A small helical binder on a gamma-butyrobetaine dioxygenase-like enzyme: swaps at the interface

Our target was a gamma-butyrobetaine dioxygenase-like protein, isoform X1, from the sea urchin *Lytechinus pictus*; the stretch shown may be one domain of it.

Target sequence: MTETPMECRLASTHSDVMAVQGGDMLGFSNGYLQPHTDFSYYVSPPGVALFHCIKNTSTVGGESLLIDGFKAAMELKTDHHDDFIMLTKHEVEHVAIAANKKITQQGFYHHARHPLIKLDSLGQLKQITFNEIYHASLFRVPVDDVIPMFSAIKKFNKILLRDDNVFKHKLEEGDILTFNNHRMLHGRSAFTLDTGRVERHLQTCFVEWDCVLSKLRVLKKSV

The binder was a 65-residue minibinder, and this was the first parent.

Starting binder: MVRLDFFFRIKLKSFFEKLQLLMEGISYKEFEKMSISEKANIVIDELAKALLKLEDEEEEEEEEE

A model of the two together, with the target as the first chain:
């Protein structure tokens, strides 16, 4: 363990989107990126995300999408109670595997289980974990609950993606987006590429809620 | 809980330059050159201050009721 404060641990999970996506063109793709929470395959997904827009010359599309996952979960609770119970009761497996394709890059195999909607001990919303890219099997769900679980996931996804739930904002050079990764889903609308003329470069970093709360508590003790 | 109430913030470059030049002595040009860890520390410090202000406002509203 390093001698640095705990908040610095998640600084090492930063990515330069243009540099980190590893020599394939997916990091520079112009396609729709469905709203999701980041690092769903970690046992402790990071709490706060920071996106710094270094450059963005796209003119059509490429808006950041933001969805309040707690609002969507409360709608599910109110209007589709059995589906809400299903998504709080059962965990979804999240797996991210990258085989070592190059000697200099170590492979990884991350695996975690989370309910899509996590409650605290008082039954209040604590965390949303949702990323269909990394969703694996439901093999730990009892067979009688498998179809109800898929149905509940579909219902929740419909609510999340409803147009009146999606906030859109196009990040421009110098903009800094900070969001609660335990509550908000984020994504990106599709955008147009001219051959080699459009640049979209976000620098990202993730920090534990513990780091933020520690700073808050220190401020409270200061006069 | 203040953590549960936090959604997101977007700090525009133009807003950053107006406030940071006058208040903290850090311009956007200085910020841009920082490492991601240094940027994160600044942003998290600002977030913690913003969350403190929200707690104070919530306590005042409860006392008035």
């Amino acid at each position: 363990m390093t001698e640095t404060p705990m908040e610095c641990r998640l600084a090492s999970t930063h990515s330069d989107v243009m540099a980190v996506q590893g020599g394939d063109m997916l990091g520079f793709s112009n396609g729709y990126l469905q709203p999701h929470t980041d690092f769903s395959y970690y046992v402790s997904p990071p709490g706060v995300a920071l996106f710094h827009c270094i450059k963005n010359t796209s003119t059509v599309g490429g808006e950041s999408l933001l969805i309040d996952g707690f609002k969507a979960a409360m709608e599910l609770k109110t209007d589709h109670h059995d589906d809400f119970i299903m998504l709080t009761k059962h965990e979804v497996e999240h797996v991210a595997i990258a085989a070592n394709k190059k000697i200099t890059q170590q492979g990884f195999y991350h695996h975690a289980r989370h309910p899509l909607i996590k409650l605290d001990s008082l039954g209040q919303l604590k965390q949303i974990t949702f990323n269909e890219i990394y969703h694996a099997s439901l093999f730990r769900v009892p067979v009688d609950d498998v179809i109800p679980m898929f149905s509940a996931i579909k219902k929740f996804n419909k609510i999340l993606l409803r147009d009146d739930n999606v906030f859109k904002h196009k990040l421009e050079e110098g903009d800094i987006l900070t969001f609660n990764n335990h509550r908000m889903l984020h994504g990106r609308s599709a955008f147009t590429l001219d051959t080699g003329r459009v640049e979209r470069h976000l620098q990202t970093c993730f920090v534990e809620w513990d780091c933020v709360l520690s700073k808050l508590r220190v401020l409270k003790k200061s006069v | 809980m203040v953590r549960l109430d936090f959604f997101f913030r977007i700090k525009l470059k133009s807003f950053f330059e107006k406030l940071q030049l006058l208040m903290e002595g850090i311009s956007y040009k200085e910020f841009e050159k920082m490492s991601i860890s240094e940027k994160a520390n600044i942003v998290i410090d600002e977030l913690a201050k913003a969350l403190l202000k929200l707690e104070d406002e919530e306590e005042e509203e409860e006392e008035e009721e």

Every structure and every binding outcome here was computed; nothing was measured at the bench.

The site had a greasy side, with target residues such as Leu66, Phe167, Leu177, Phe179 and Trp209, and a polar side, with His52, Gln203 and several lysines. The binder met it with an N-terminal loop, a short strand running alongside target residues 176 to 178, and helices, the last of them long. Each variant was built on the parent, meaning the best design up to that point, and replaced it only if predicted to bind better.

Variant 1. The swaps were p.Arg9Trp, p.Lys39Asn and p.Glu55Tyr. In the parent, strand residue Arg9 paired backbone to backbone with target Thr178. On the long helix, Lys39 hydrogen-bonded to His52 and Gln203, and Glu55 formed a salt bridge with Lys220. Binder with these three swaps: predicted to be a far weaker hit than the parent, which stayed. The model settled on no placement it could trust, so there were no new contacts to read. One likely factor is that Tyr55 had no charge to offer Lys220.

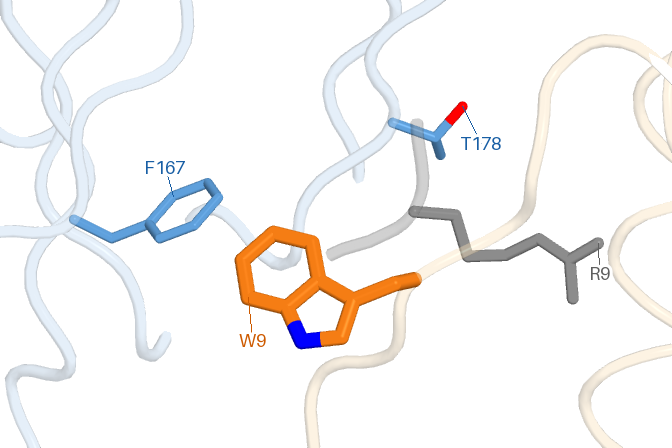
Close-up of p.Arg9Trp laid onto the earlier design's pose, with the old side chain gray, the new one orange, and target residues Phe167 and Thr178 blue. Only one of the repeated predictions is pictured each time, with dashes for its possible hydrogen bonds; the text counts only contacts that most of the models share.

Variant 2. Here we had p.Phe8Ile, p.Phe31Trp and p.Leu47Thr. Phe8 sat among target Leu66, Phe167, Leu177, Phe179 and Met184; Phe31 lay on His52 and Ile176; Leu47 on Val48 and Val212. The short version for this trio: likely worse binding, so the parent was kept. The pose moved. Ile8 held only Leu66 and Phe167, Trp31 hydrogen-bonded to Gln203, Thr47 kept just Val212, and Tyr28 lost its bond to His52. Ile8 was probably too small to fill the space a Phe ring had filled.

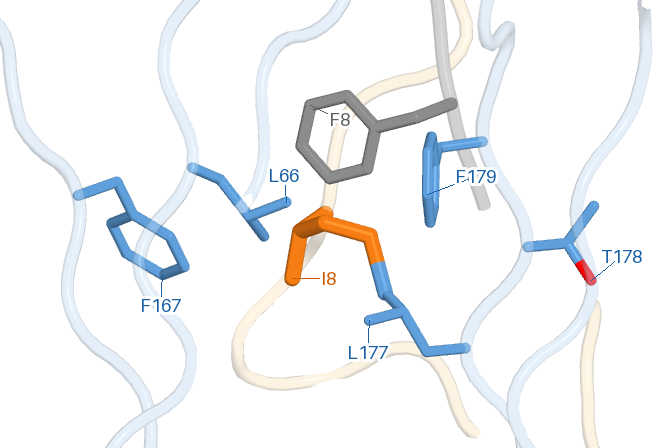
Close-up of p.Phe8Ile, the old binder laid onto the new pose, with target residues Leu66, Phe167, Leu177, Thr178 and Phe179.

Variant 3. Next came p.Arg3Lys, p.Phe6Met and p.Ile44Leu. Arg3 leaned on Trp209 and Phe6 on Thr178, Phe179, Asn180 and Trp209, and both made backbone hydrogen bonds to Asn180. Ile44 touched Val207, Val212 and Lys215. I'd call this set a predicted loser for binding the target, and the parent stood. The binder shifted, leaving Lys3 and Met6 without lasting contacts, while Leu44 traded Val212 for Leu50. Met has no aromatic ring, which may have cost it the place beside Trp209.

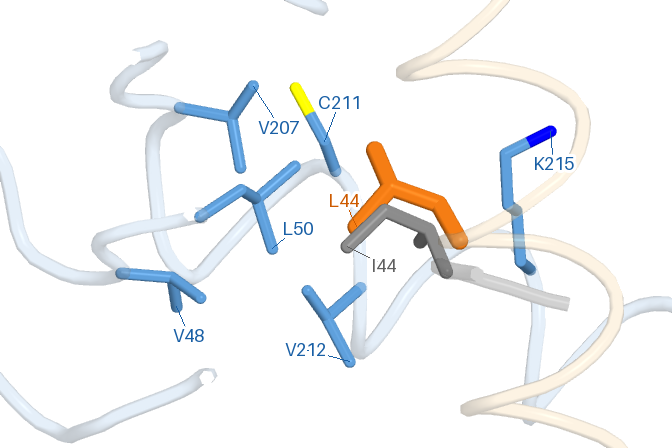
Close-up of p.Ile44Leu with target residues Val48, Leu50, Val207, Cys211, Val212 and Lys215.

Variant 4. This one carried p.Leu4Trp, p.Ile10Ser and p.Lys49Gln. Leu4 rested on Phe70 and made a backbone hydrogen bond to Arg183; Ile10 covered His169 and Leu177; Lys49 lay against Leu219. Verdict on the change: predicted destabilizing for binding, with no new parent. Trp4 and Ser10 both lost hold of the target in a shifted pose, though Gln49 stayed on Leu219 and Met1 picked up Trp209 and Leu213. Ser is small and polar, likely a poor stand-in for Ile beside Leu177.

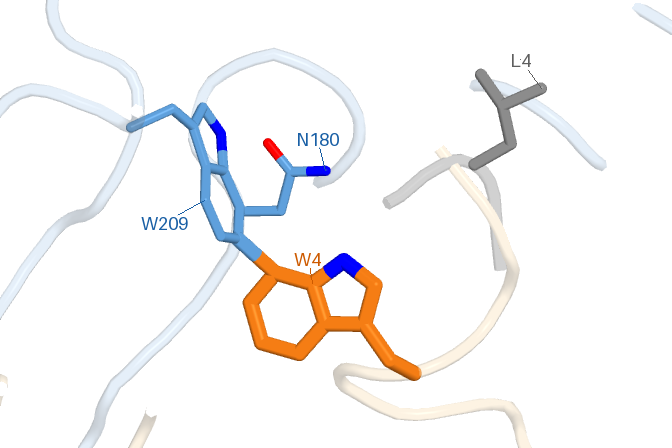
Close-up of p.Leu4Trp, the old binder laid onto the new pose, with target residues Asn180 and Trp209.

Variant 5. Two swaps: p.Tyr28Glu and p.Ile44Val. Tyr28, on the second helix, hydrogen-bonded to His52 and packed against it and Gly174. Ile44 again faced Val207, Val212 and Lys215. Following these swaps, the binder was predicted to bind the target much more weakly, and the parent held. No trustworthy placement emerged. Glu28 put a negative charge near a stretch of target that already includes acidic Glu173, a plausible source of trouble.

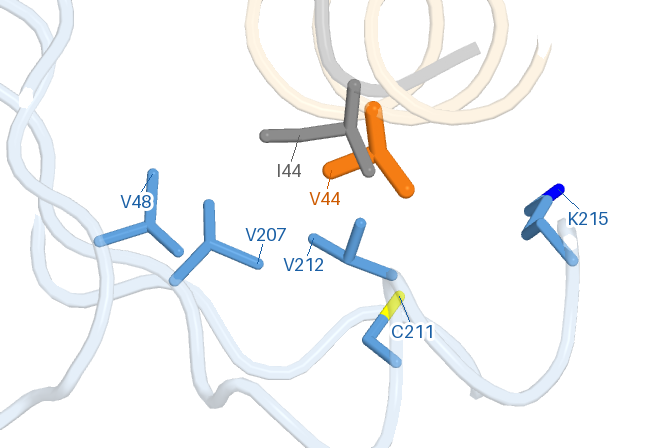
Close-up of p.Ile44Val with target residues Val48, Val207, Cys211, Val212 and Lys215.

Variant 6. The swaps were p.Arg3Gln, p.Phe7Met and p.Lys49Asn. Arg3 had its backbone bond to Asn180 and its side chain on Trp209. Phe7 paired backbone to backbone with Asn180 and touched Arg183 and Met184. Lys49 sat on Leu219. Binder with these three: predicted to be a stronger hit than the parent, and so the new parent. All those contacts survived; Met7 added Asp68, and Leu4 added Lys126. The backbone bonds perhaps made the side chains easier to exchange, but such small gains don't really explain the improvement.

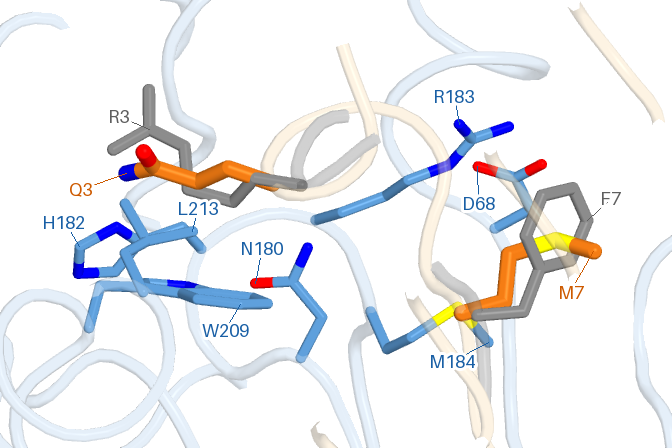
Close-up of p.Phe7Met and p.Arg3Gln with target residues Asp68, Asn180, His182, Arg183, Met184, Trp209 and Leu213.

Variant 7. On that new parent came p.Val2Arg and p.Phe6Ile. Val2 only grazed Trp209, Leu213 and Leu216, whereas Phe6 was still well seated on Thr178, Phe179, Asn180 and Trp209. The short version for this pair: likely much worse binding, parent unchanged. Neither new residue kept a steady contact, and Gln3 and Met7 lost their backbone bonds to Asn180. Ile, like Met earlier, lacks the ring that Phe6 offered Trp209, and that may matter.

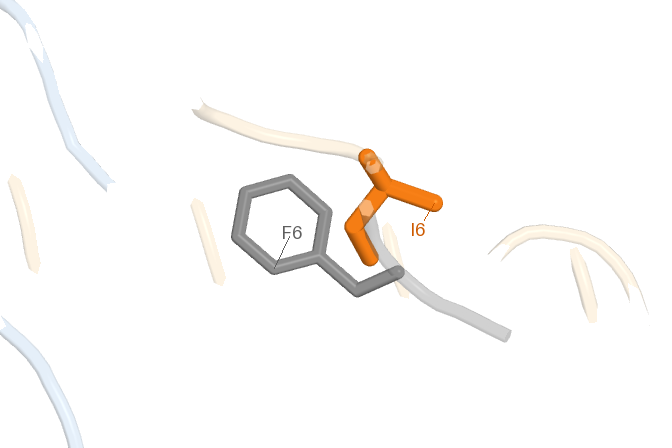
Close-up of p.Phe6Ile, the old binder laid onto the new pose; no target residue is close enough to be drawn.

Variant 8. We then had p.Phe8Tyr and p.Asn49Glu. Phe8 still filled its greasy pocket of Leu66, Phe167, Leu177, Phe179 and Met184, and Asn49 rested on Leu219. I'd call the pair a clear loser for binding the target, as predicted, and the parent stayed. Tyr8 kept only Phe167, while Glu49 kept Leu219. Gln3 came away from Asn180 and Trp209. Tyr is Phe plus a polar hydroxyl, which probably sat badly in such greasy company.

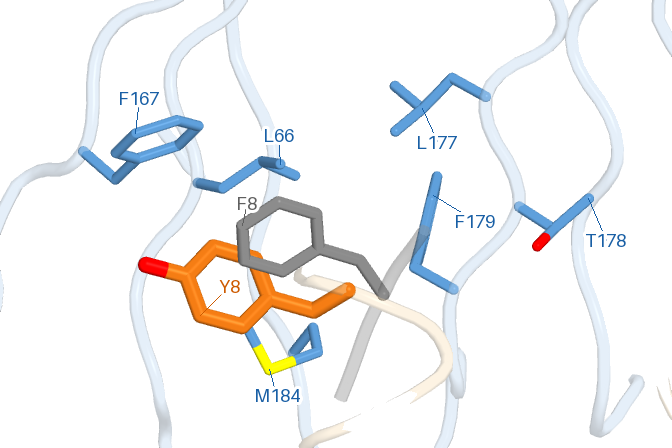
Close-up of p.Phe8Tyr with target residues Leu66, Phe167, Leu177, Thr178, Phe179 and Met184.

Variant 9. Three swaps: p.Met7Gln, p.Ser37Glu and p.Asp45Ser. Met7 touched Asp68, Arg183 and Met184 and paired with Asn180; Ser37 touched nothing steadily; Asp45 formed a salt bridge with Lys215. Verdict on the change: predicted strongly destabilizing for binding, so it was not carried forward. In a shifted pose Gln7 lost everything, Glu37 reached Leu10, and Ser45 only grazed Lys215. Polar Gln may have suited the spot by Met184 less well than Met.

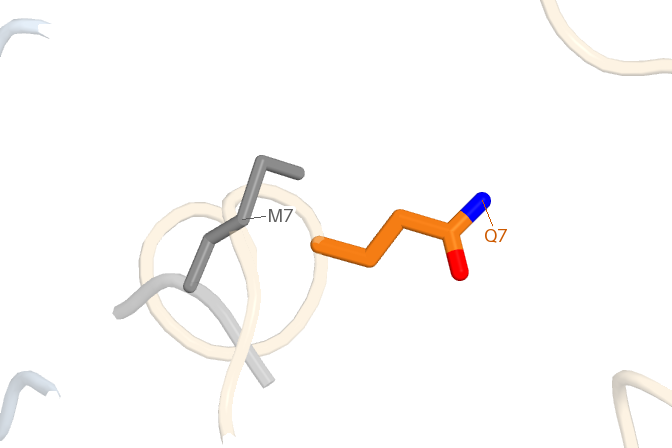
Close-up of p.Met7Gln, the old binder laid onto the new pose; no target residue is close enough to be drawn.

Variant 10. Now p.Tyr28His and p.Glu32Asp. Tyr28 had its hydrogen bond to His52 and its packing on His52 and Gly174; Glu32 sat uncomfortably near Glu173, like charge to like. Following these swaps, the binder was predicted to bind the target far more weakly, and the parent remained. His28 kept only Gly174, while Asp32 gained a hydrogen bond to His52. That new bond evidently didn't compensate, perhaps because His offers a smaller ring than Tyr.

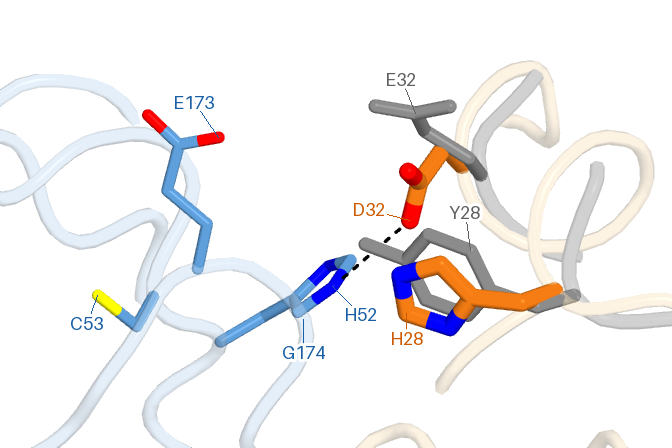
Close-up of p.Tyr28His and p.Glu32Asp with target residues His52, Cys53, Glu173 and Gly174.

Variant 11. The swaps were p.Asp5Phe and p.Leu47Tyr. Asp5 just brushed Arg183, and Leu47 now packed on Val212 alone. Binder with this pair: predicted to be a weaker hit than the parent, which was retained. Yet Tyr47 looked busy, touching Val48, Thr178, Trp209 and Val212 and hydrogen-bonding to Thr178. Phe5 still only brushed Arg183. Meanwhile Phe6 let go of Thr178 and Phe179; the bulkier Tyr may have crowded it.

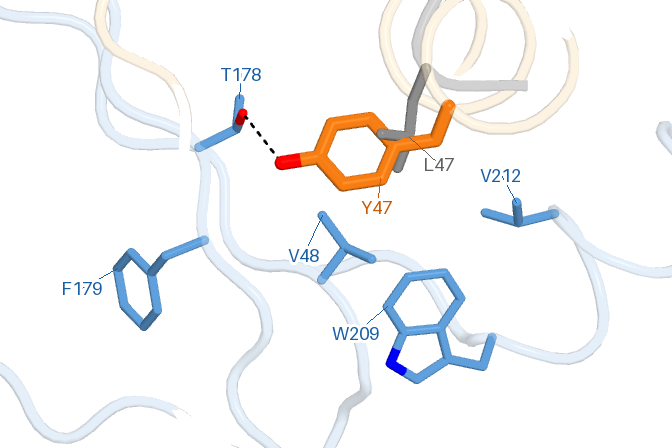
Close-up of p.Leu47Tyr with target residues Val48, Thr178, Phe179, Trp209 and Val212.

Variant 12. Here were p.Lys11Phe and p.Asp45Ser. Lys11 paired backbone to backbone with Ile176, its side chain adding no contact; Asp45 held its salt bridge to Lys215. The short version for this pair: likely better binding, and it became the new parent. Phe11 kept the pairing and added packing on Thr178. Ser45 swapped the salt bridge for a hydrogen bond to Lys215, and Val2 settled on Leu216. Phe11's extra greasy surface is a reasonable explanation, but the two swaps were never separated.

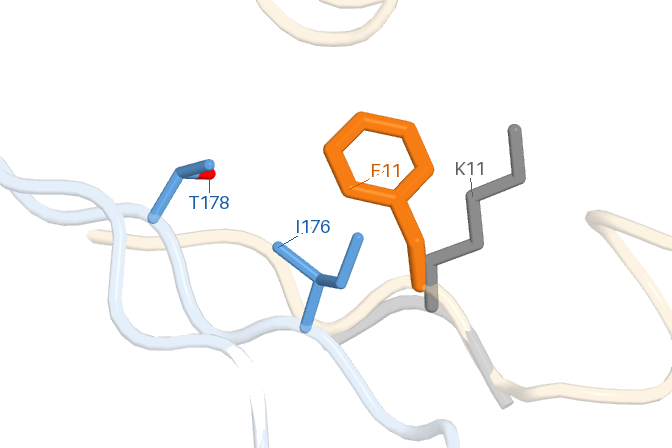
Close-up of p.Lys11Phe with target residues Ile176 and Thr178.

Variant 13. On this latest parent came p.Gln20Arg, p.Asn41Asp and p.Ile44Val. Gln20 touched nothing steadily, Asn41 sat on Cys8, and Ile44 on Val207, Val212 and Lys215. I'd call the trio a heavy loser for binding the target, by prediction, and the parent stayed. Val44 kept all three contacts and Arg20 still had none, but Asp41 lost Cys8. The pose shifted, and Gln3 lost its bond to Asn180. A charge at 41 may have been unwelcome, though the contacts leave the size of the drop unexplained.

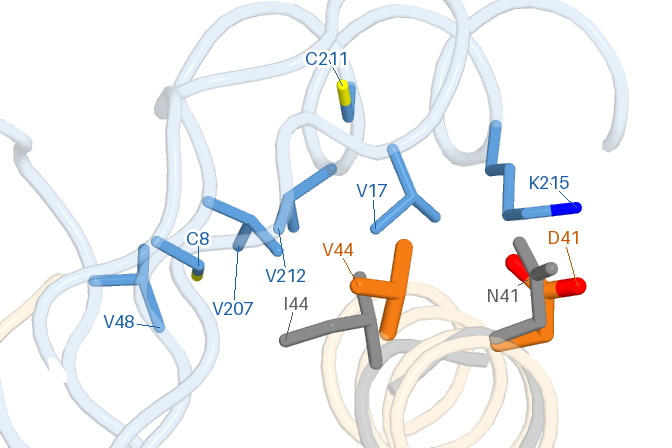
Close-up of p.Ile44Val and p.Asn41Asp with target residues Cys8, Val17, Val48, Val207, Cys211, Val212 and Lys215.

Variant 14. Next, p.Phe8Met and p.Ser45Gln. Phe8 was in its usual pocket, from Leu66 to Met184, and Ser45 hydrogen-bonded to Lys215. Verdict on the change: predicted strongly destabilizing for binding, parent unchanged. Met8 kept Leu66 and Met184 but lost Phe167, Leu177 and Phe179; Gln45 packed on Lys215 without the hydrogen bond. Met is greasy enough, so the missing aromatic ring is the likelier problem at 8.

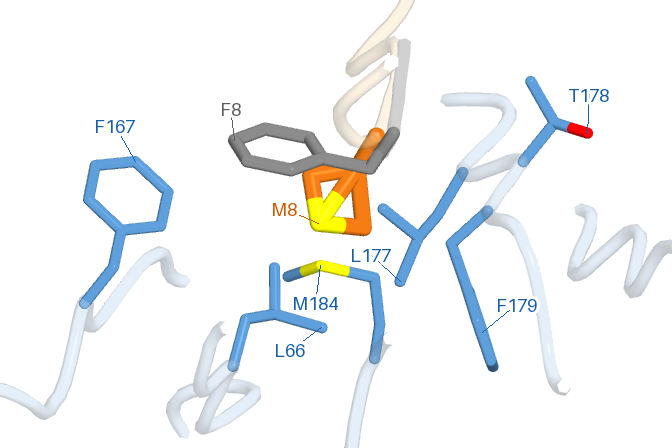
Close-up of p.Phe8Met with target residues Leu66, Phe167, Leu177, Thr178, Phe179 and Met184.

Variant 15. This had p.Leu4Glu and p.Asp56Gln. Leu4 packed on Phe70 and Lys126 and made its backbone bond to Arg183; Asp56 had no steady contact. Following these swaps, the binder was predicted to bind the target more weakly, and the parent was kept. Glu4 held the backbone bond but lost both packing partners, and Gln56 touched nothing. A charged side chain probably made a poor replacement for Leu against Phe70.

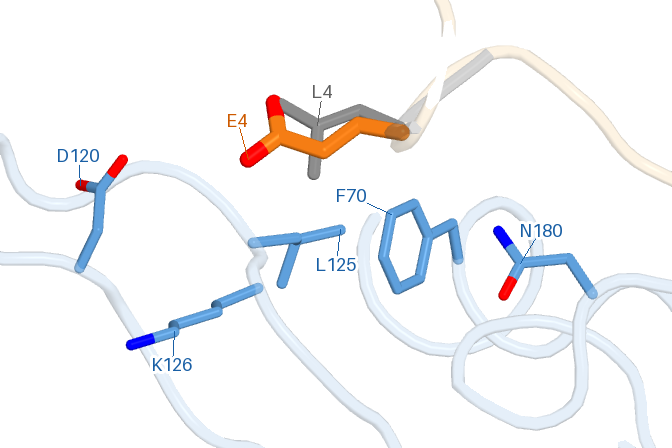
Close-up of p.Leu4Glu with target residues Phe70, Asp120, Leu125, Lys126 and Asn180.

Variant 16. The swaps were p.Arg9Glu, p.Ile36Phe and p.Ser37Glu. Arg9 bonded to Thr178 through its backbone, Ile36 packed on His14, Gln203 and Cys205, and Ser37 skimmed Leu10. Binder with these three: predicted to be a weaker hit than the parent, which stood. Glu9 kept its backbone bonds and Glu37 packed on Leu10. Phe36 gained Thr204 but lost His14, and Lys39 lost its bond to His52. The larger Phe may have disturbed its surroundings.

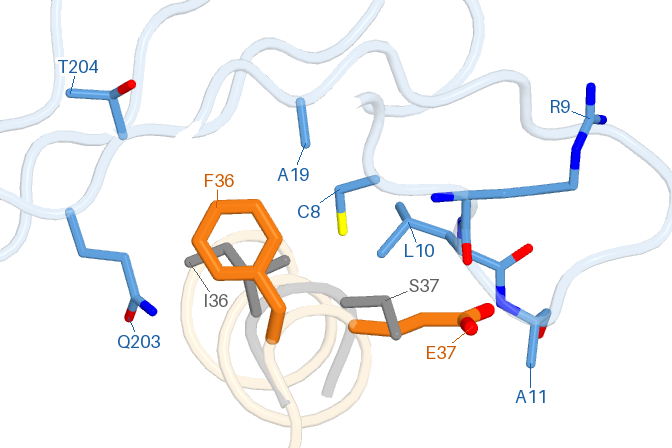
Close-up of p.Ile36Phe and p.Ser37Glu with target residues Cys8, Arg9, Leu10, Ala11, Ala19, Gln203 and Thr204.

Variant 17. Then p.Met7Ile, p.Ile10Val and p.Lys39Glu. Met7 held Asp68, Arg183, Met184 and the pairing with Asn180; Ile10 covered His169 and Leu177; Lys39 bonded to His52 and Gln203. The short version for this set: likely much worse binding, and no change of parent. The model found no dependable placement. Reversing the charge at 39 is a plausible culprit, but three swaps came together.

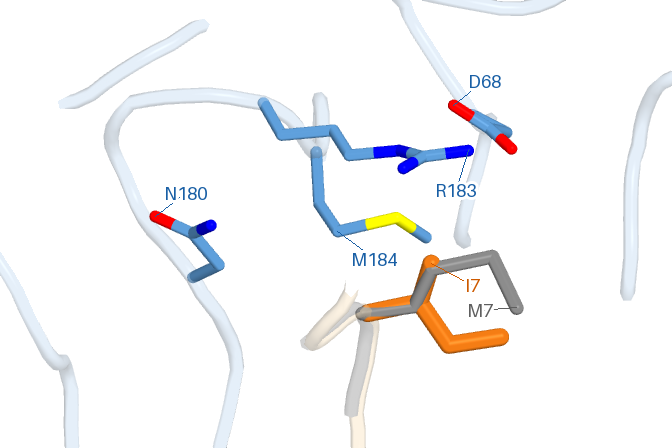
Close-up of p.Met7Ile with target residues Asp68, Asn180, Arg183 and Met184.

Variant 18. Finally, p.Gln3Asp, p.Lys39Ala and p.Leu52Gln. Gln3 bonded to Asn180 through its backbone and lay on Trp209, Lys39 did its usual work at His52 and Gln203, and Leu52 packed on Leu216, Leu219 and Lys220. I'd call this a severe loser for binding the target, again by prediction, and the parent survived. Once more no pose could be trusted. Ala39 was probably too short, and uncharged, to replace Lys.

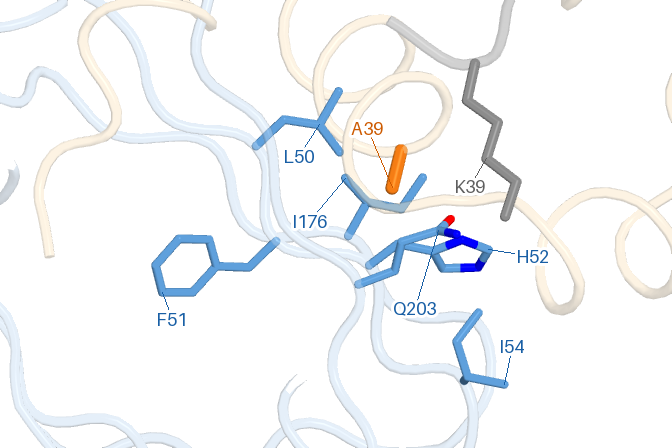
Close-up of p.Lys39Ala laid onto the earlier design's pose, with target residues Leu50, Phe51, His52, Ile54, Ile176 and Gln203.

The overall best was therefore variant 12, predicted to bind far better than the starting design. It carried p.Arg3Gln, p.Phe7Met, p.Lys11Phe, p.Asp45Ser and p.Lys49Asn.

Final binder: MVQLDFMFRIFLKSFFEKLQLLMEGISYKEFEKMSISEKANIVISELANALLKLEDEEEEEEEEE

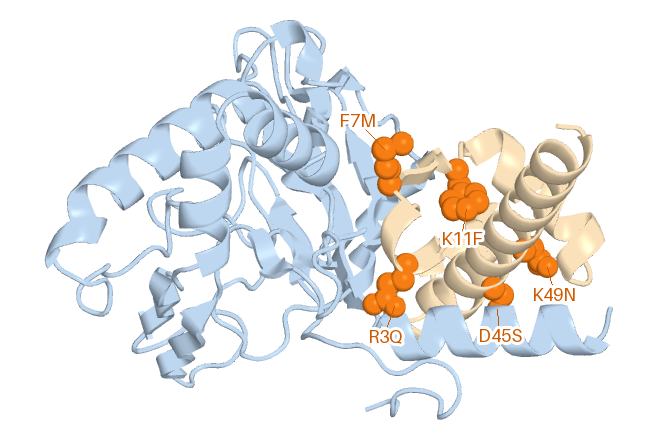
The whole final complex, target pale blue and binder pale orange, with side chains that differ from the start as orange spheres.

So what did this target want? The predictions favored an aromatic, purely greasy Phe at 8, where Ile, Tyr and Met all lost contacts, and Phe at 6, where Met and Ile lost their hold. They favored Leu at 4 against Phe70 and Tyr at 28 against His52 and Gly174. At 39 they favored Lys: Asn, Glu and Ala each appeared in designs that found no trustworthy pose. All these swaps had companions, so the pattern is stronger than any single case.

Some positions were more forgiving. Gln at 3 and Met at 7 sat in the improved designs, their backbones still bonded to Asn180, though Gln and Ile at 7 came with losses. Phe at 11 and Ser at 45 arrived together, so their credit is shared; Ser45 had also appeared in a losing set. At 49, Asn, Gln and Glu all touched Leu219 yet fared differently in different company, so that position remains open.

What to avoid, on these predictions, was charge or extra polarity on the greasy side, and bulk that disturbs a neighbor. Tyr47 is the one to remember: it gained contacts of its own while Phe6 lost some, and the design was still predicted to bind worse.